Biochemist: The target is a DUF5082 domain-containing protein from Agromyces.

Target sequence: MPPAPTFAPAPADQLAPELLGLDQRIEAVRATAAQTRALLDELPALQHSLPLVGCASWRSAAAEHYEARLEELVSRVGLARSALEQAELELNATLIRLERERDEALAQLVAAPGSGSGPGPGPAPGALGGPTAWGWR

Starting binder: NRLYRRLARRVANLEAANQRRARAFRAAGMSEDLEALVRLVGESTDLLDGVLPTYKAVLDMEDEATGRPR

Structure prediction before any mutation:
């Protein structure tokens, strides 16, 4: 039975807070990007929900007011879409950067003297003891 | 209408999530570059939030012109 909590602790009380912080940042950025994409995906339905113009039979003043509001709406949607697309690009670029930083921190943890985590994705490899680990070495 | 309400809710939810992330980042001592990213998302969401009143106004004008009362 594994008496330790499933694995040897990372040597780094020095690196573990950094990795935890990076994981939290990565998760937050990924969630925000998904929410931003969900908003972007709803914008075409907004554009399709409004007929362009069918107000030729309206009184002239009402038609002008409606056309002005519709033109404003088209402009505001365009600005909002462009800004959200830019935000999504920045979120994705940040996500790539953070994942690279996490990989680097993990590599430093593996290389640290006395590291108990071992290389790669393995959970507590010390629990296997080596000679009984048929599937990997 | 349903699309308007859904968009308004999604905008509000994203803004609330951003505020929570900003507090968590400051509490964890995270870098200011992530706070700038949260602010960029907030500004972009503010632009979309500004769309909602105009969208509502257009829908109301259409309802008045077509006789669809509130």

Structural biologist: Every structure and binding outcome we discuss comes from computation rather than experiment.

Biochemist: What does p.Leu34Glu + p.Tyr55Trp + p.Ala57Glu do for the binder in the first round?

Structural biologist: It is predicted to improve binding and becomes the current lead. Position 34 trades packing against target Arg25 for a salt bridge to Arg97, which binder Asp33 gives up. Glu57 pairs with target Arg69, which alanine only grazes, and Trp55 keeps tyrosine's contacts with target Leu46 and Leu73. The acids plausibly suit those arginines, but no mutation can be credited alone.

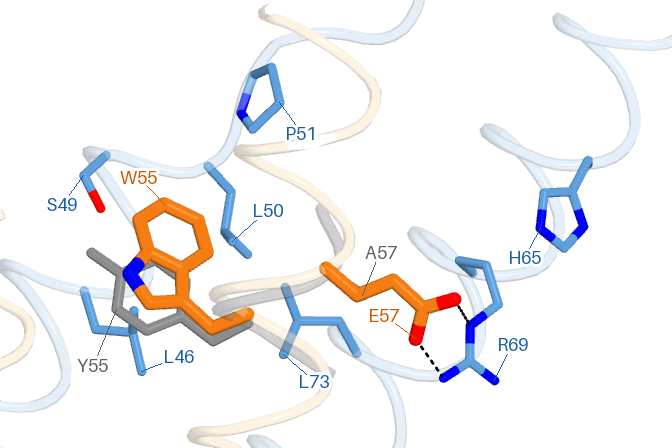
Mutations p.Tyr55Trp + p.Ala57Glu near target Leu46, Arg69 and Leu73, with old side chains gray, new ones orange and target residues blue. Only one of the repeated predictions is pictured each time, with dashes for its possible hydrogen bonds; the discussion ignores those that don't recur across predictions.

Biochemist: On that background, what about p.Phe25Val + p.Glu34Lys + p.Gly50Gln?

Structural biologist: The modelled interaction gets far weaker, and the binder cannot be placed reliably. In the current lead, Phe25 rests on target Arg25, Val29, Thr94 and Leu98, Glu34 pairs with Arg97, and Gly50's backbone hydrogen-bonds to Arg76. Losing the ring may contribute, but without a dependable structure that is conjecture.

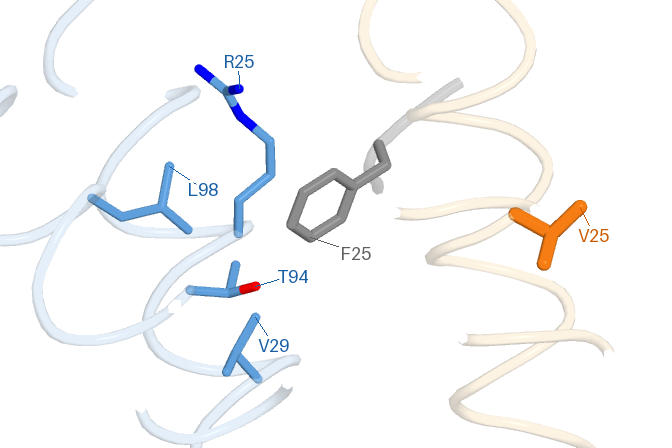
Mutation p.Phe25Val, laid onto the earlier design's pose, with target Arg25, Val29, Thr94 and Leu98.

Biochemist: And p.Trp55Phe + p.Glu64Arg?

Structural biologist: Predicted binding is essentially unchanged. Phe55 keeps target Leu46 and Leu73 and adds Leu50, so a smaller ring seems adequate for these leucines. Position 64 makes no lasting contact either way.

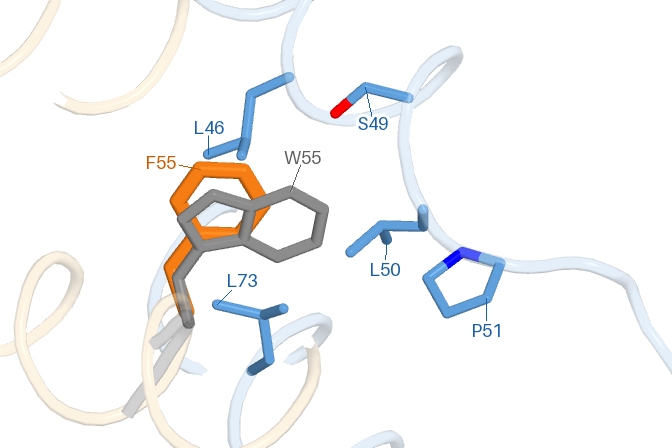
Mutation p.Trp55Phe beside target Leu46, Leu50 and Leu73.

Biochemist: How does p.Leu3Phe + p.Asn13Gln + p.Leu48Ile fare?

Structural biologist: It is predicted to impair binding. The contacts don't show why, as the target partners stay the same: Ala45 and Leu46 for position 3, marginally Gln35 for 13, and Leu39 and Ala80 for 48.

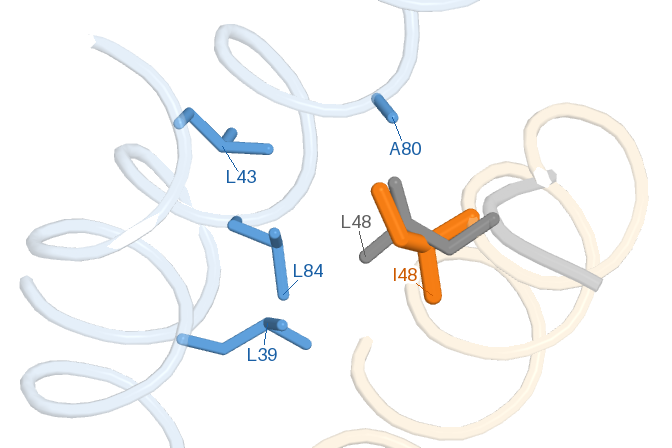
Mutation p.Leu48Ile among target Leu39, Leu43, Ala80 and Leu84.

Biochemist: What happens with p.Arg6Tyr + p.Ser44Val?

Structural biologist: The modelled interaction gets weaker. Tyr6 loses the salt bridge to target Glu42. Val44 still meets target Ala83 and Leu84 but lacks serine's hydrogen bond to the Ala83 backbone. Packing also shifts elsewhere, so neither loss is necessarily the cause.

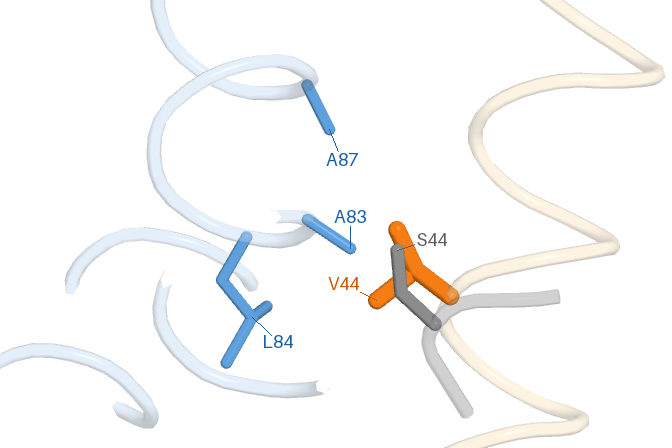
Mutation p.Ser44Val beside target Ala83, Leu84 and Ala87.

Biochemist: And p.Arg21Met + p.Ser44Thr?

Structural biologist: This pair is predicted to improve binding, and both join the current lead. Met21 occupies arginine's site on target Ala28, Val29, Thr32 and Leu91. Thr44 stays against target Ala83 and Leu84, although the backbone hydrogen bond goes here too. Binder Glu34 gains a salt bridge to target Arg25, and binder Leu37 and Val41 add packing. The pair may fit these largely nonpolar surfaces better, but their contributions can't be separated.

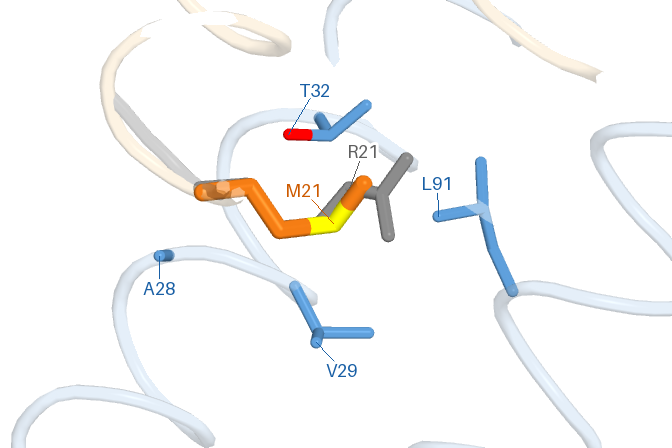
Mutation p.Arg21Met among target Ala28, Val29, Thr32 and Leu91.

Biochemist: From there, what does p.Leu3Phe + p.Arg6Asp do?

Structural biologist: The modelled interaction holds steady. Phe3 reaches target Leu46 as well as Ala45, while Asp6 loses touch with target Glu42. That salt bridge looks dispensable, unless the ring compensates.

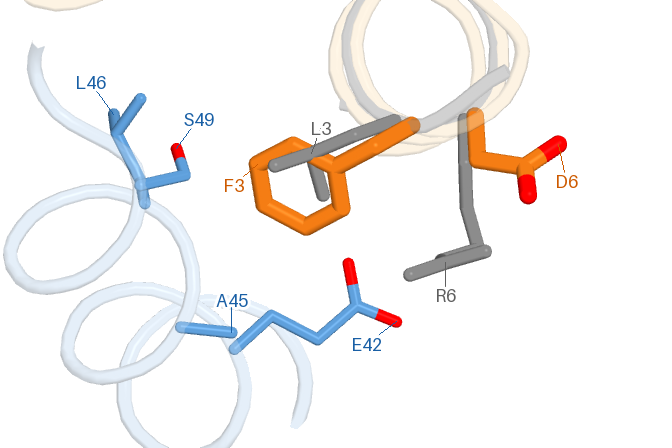
Mutations p.Leu3Phe + p.Arg6Asp near target Glu42, Ala45 and Leu46.

Biochemist: What about p.Arg6Tyr + p.Ala17Met + p.Ala65Leu?

Structural biologist: Predicted binding stays about level. Met17 extends from target Thr32 to Ala31, and Leu65 from target Trp58 to Ala62 and Tyr66. Position 6 loses its salt bridge, and binder Glu62 its hydrogen bond to target Tyr66, so gains and losses may cancel.

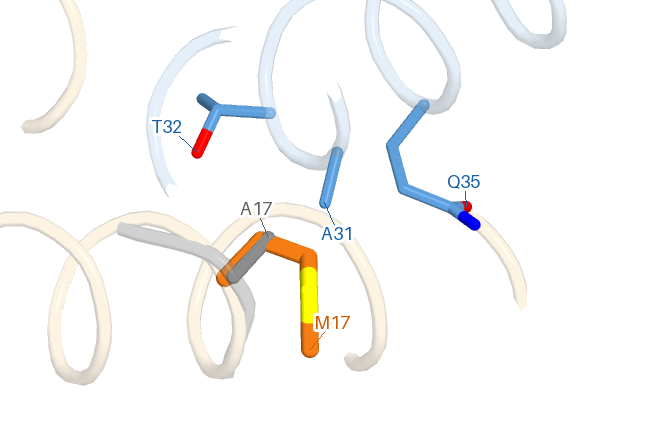
Mutation p.Ala17Met beside target Ala31, Thr32 and Gln35.

Biochemist: And the round with p.Arg10Ser + p.Ala24Val + p.Glu57Leu?

Structural biologist: There is no real change in predicted binding. Ser10 replaces a salt bridge to target Glu42 with a hydrogen bond, and Leu57 replaces one to target Arg69 with packing. Val24 adds target Gln24 and Ala28 to its Arg25 contact. These contacts may make up for the lost charge pairs.

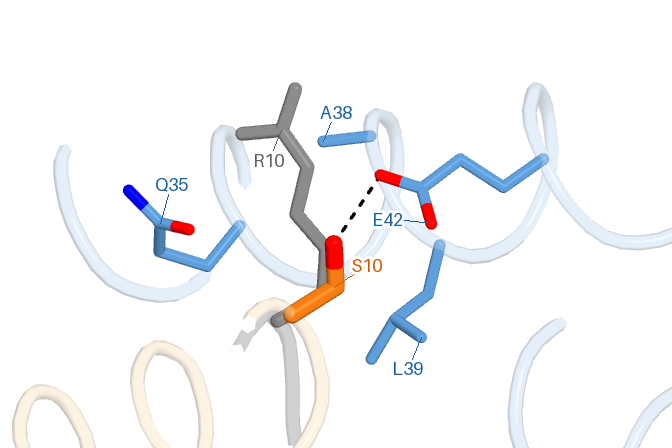
Mutation p.Arg10Ser near target Ala38, Leu39 and Glu42.

Biochemist: How about p.Leu3Val + p.Glu34Lys?

Structural biologist: The modelled interaction is much the same. Val3 leaves target Ala45, and Lys34 lies against target Thr94 instead of pairing with Arg25 and Arg97. This suggests the charge reversal alone doesn't account for round two.

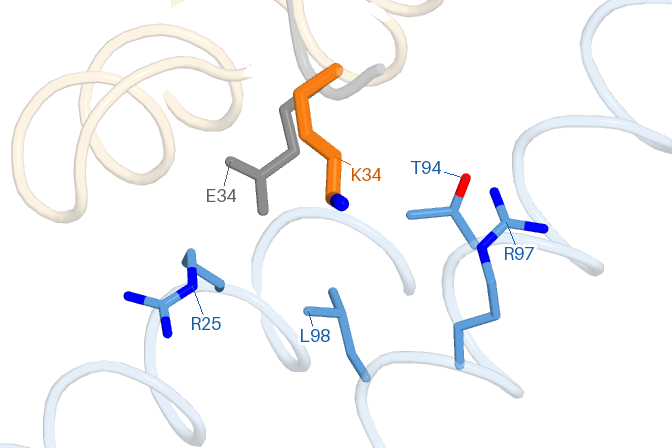
Mutation p.Glu34Lys near target Arg25, Thr94 and Arg97.

Biochemist: What comes of p.Arg6Tyr + p.Leu37Met + p.Leu48Met?

Structural biologist: It is predicted to impair binding severely, leaving no trustworthy arrangement of the complex. In the current lead, Leu37 fits against target Glu90, Leu91 and Thr94, and Leu48 against target Ala80 and Leu84. Since Tyr6 is tolerated in round eight, I suspect one or both flexible methionines substitute poorly for leucine.

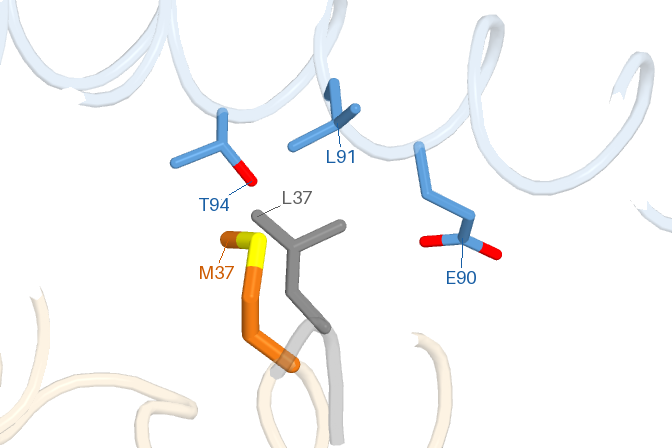
Mutation p.Leu37Met with target Glu90, Leu91 and Thr94.

Biochemist: And p.Leu3Arg + p.Met21Thr + p.Thr66Val?

Structural biologist: Predicted binding hardly moves. Thr21 gives up target Val29 and Leu91 but hydrogen-bonds to Thr32 and the Ala28 backbone, perhaps an even trade. Arg3 leaves target Ala45 and only skims Glu42 and Ser49, while binder position 66 remains unengaged.

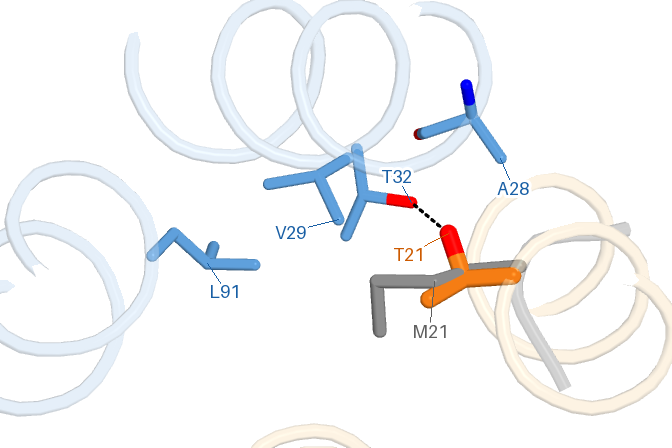
Mutation p.Met21Thr among target Ala28, Val29, Thr32 and Leu91.

Biochemist: What does p.Arg10Glu + p.Leu14Phe + p.Met21Lys give?

Structural biologist: The modelled interaction gets weaker. Glu10 loses the salt bridge to target Glu42 and may repel it. Phe14 adds target Thr36 and Leu84 to Gln35 and Leu39, and Lys21 keeps methionine's partners. Like charges or crowding by the ring could be responsible, but neither is isolated.

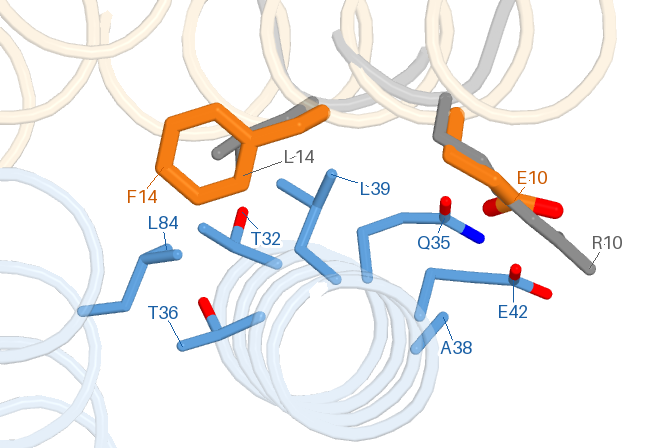
Mutations p.Leu14Phe + p.Arg10Glu near target Gln35, Thr36, Leu39, Glu42 and Leu84.

Biochemist: And p.Asn18Asp + p.Ala65Gly?

Structural biologist: Binding is predicted to stay similar. Either residue at 18 merely brushes target Thr32. Gly65 loses alanine's contact with target Trp58, which apparently contributes little.

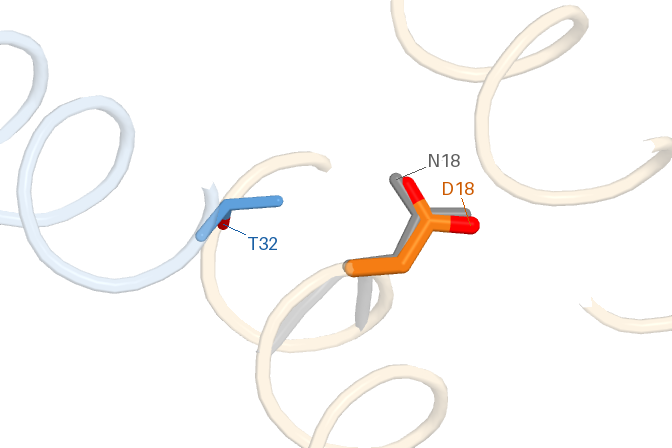
Mutation p.Asn18Asp beside target Thr32.

Biochemist: How does p.Asp49Lys + p.Trp55Phe + p.Glu64Arg compare?

Structural biologist: It is about even with the current lead in predicted binding. Phenylalanine again covers target Leu46 and Leu73, and both charge reversals fall at positions without persistent target contact.

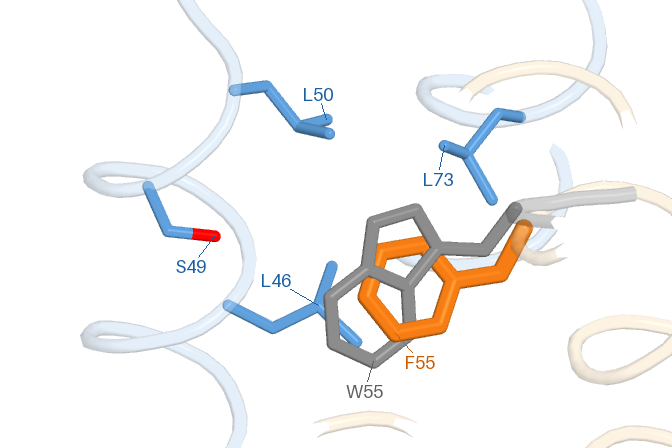
Mutation p.Trp55Phe near target Leu46, Ser49, Leu50 and Leu73.

Biochemist: What about p.Val11Thr + p.Met21Arg + p.Thr54Ala?

Structural biologist: The modelled interaction is little altered. Position 11 still grazes target Leu39, and Arg21 keeps methionine's partners except Thr32. Ala54 loses most packing and the hydrogen bond to target Arg76. Arginine's tolerated return cautions against crediting methionine alone for round six.

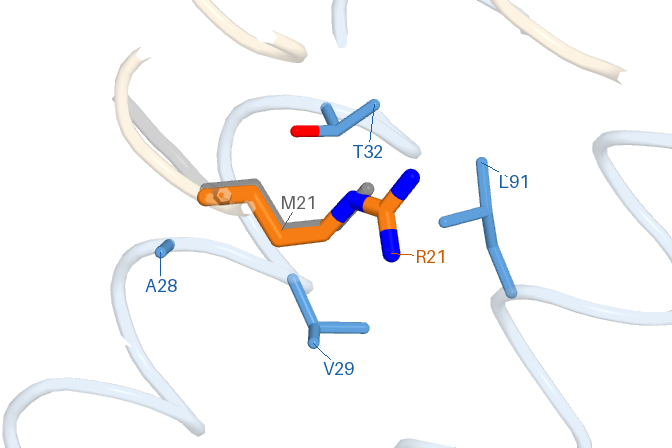
Mutation p.Met21Arg among target Ala28, Val29, Thr32 and Leu91.

Biochemist: And p.Leu40Arg + p.Thr54Ile?

Structural biologist: The predicted effect on binding is neutral. Arg40 keeps target Gln86, Ala87 and Glu90 and forms a salt bridge with the last. Ile54 loses the hydrogen bond to target Arg76 but adds packing against Arg69.

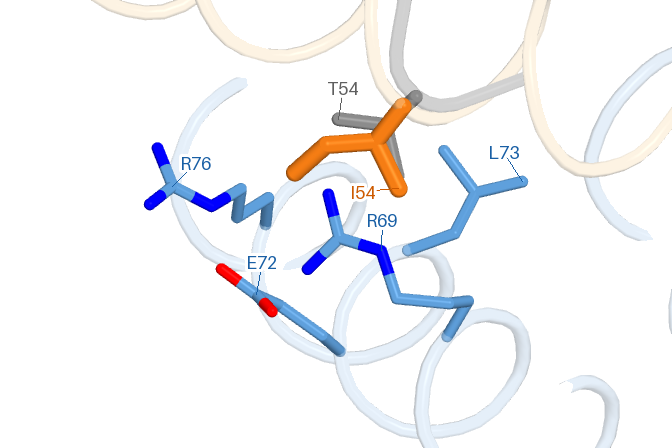
Mutation p.Thr54Ile near target Arg69, Glu72, Leu73 and Arg76.

Biochemist: What of p.Leu40Arg + p.Ala65Val?

Structural biologist: Modelled binding stays where it is, so the bridge from Arg40 to target Glu90 again brings no evident benefit. Val65 touches target Tyr66 as well as Trp58, while binder Glu62 loses its hydrogen bond to that tyrosine.

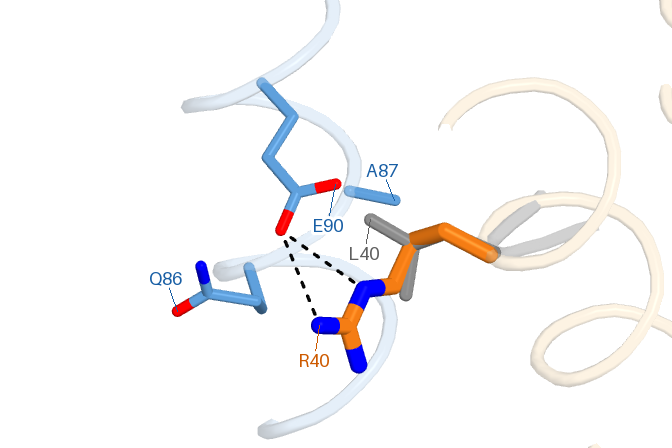
Mutation p.Leu40Arg beside target Gln86, Ala87 and Glu90.

Biochemist: And p.Asn18Gln + p.Glu62Asp?

Structural biologist: Predicted binding is comparable. Gln18 stays at the fringe of target Thr32. The shorter Asp62 scarcely reaches target Tyr66 and loses the hydrogen bond, seemingly at little cost.

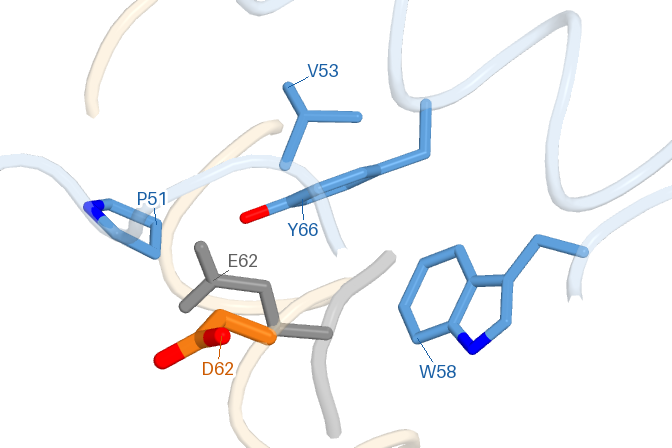
Mutation p.Glu62Asp near target Trp58 and Tyr66.

Biochemist: Which design comes out best overall?

Structural biologist: The current lead from round six, carrying p.Arg21Met + p.Leu34Glu + p.Ser44Thr + p.Tyr55Trp + p.Ala57Glu. Its modelled interaction is far stronger than the starting binder's, and its interface is confidently predicted.

Final sequence: NRLYRRLARRVANLEAANQRMARAFRAAGMSEDEEALVRLVGETTDLLDGVLPTWKEVLDMEDEATGRPR

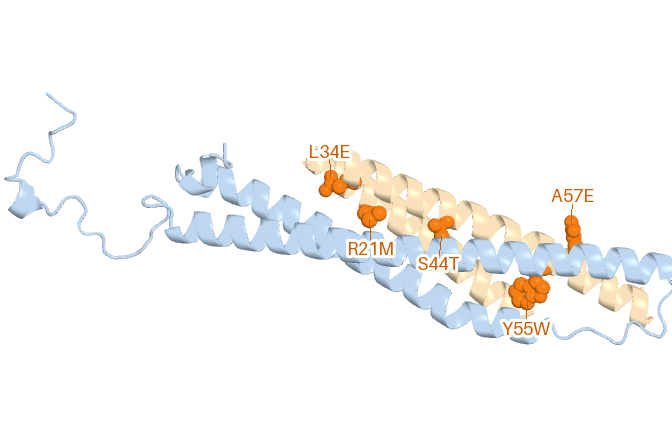
The final complex, with the target pale blue, the binder pale orange and side chains that differ from the start as orange spheres.

Biochemist: So what does this target want from a binder?

Structural biologist: The predictions favor a mostly nonpolar face spanning two helices. On the binder's first helix, Leu14, Met21 and Phe25 cover the target from Leu39 back to Arg25. On the second, Leu37, Val41, Thr44, Leu48, Val51 and Val58 follow the target from Thr94 to Tyr66. Binder position 55 does well with tryptophan or phenylalanine against target Leu46 and Leu73, and position 21 also accepts threonine or arginine in the combinations seen.

Binder Glu34 and Glu57 complement target arginines, and binder Arg6 and Arg10 complement target Glu42, though each salt bridge appears replaceable. Binder positions 3, 18, 54, 64 and 65 tolerate varied side chains.

The predictions disfavor combinations that shrink binder Phe25, replace Leu37 or Leu48, put valine at 44, or set an acid at 10 alongside a bulky ring at 14. Each comes with other mutations, so those individual warnings remain inferences.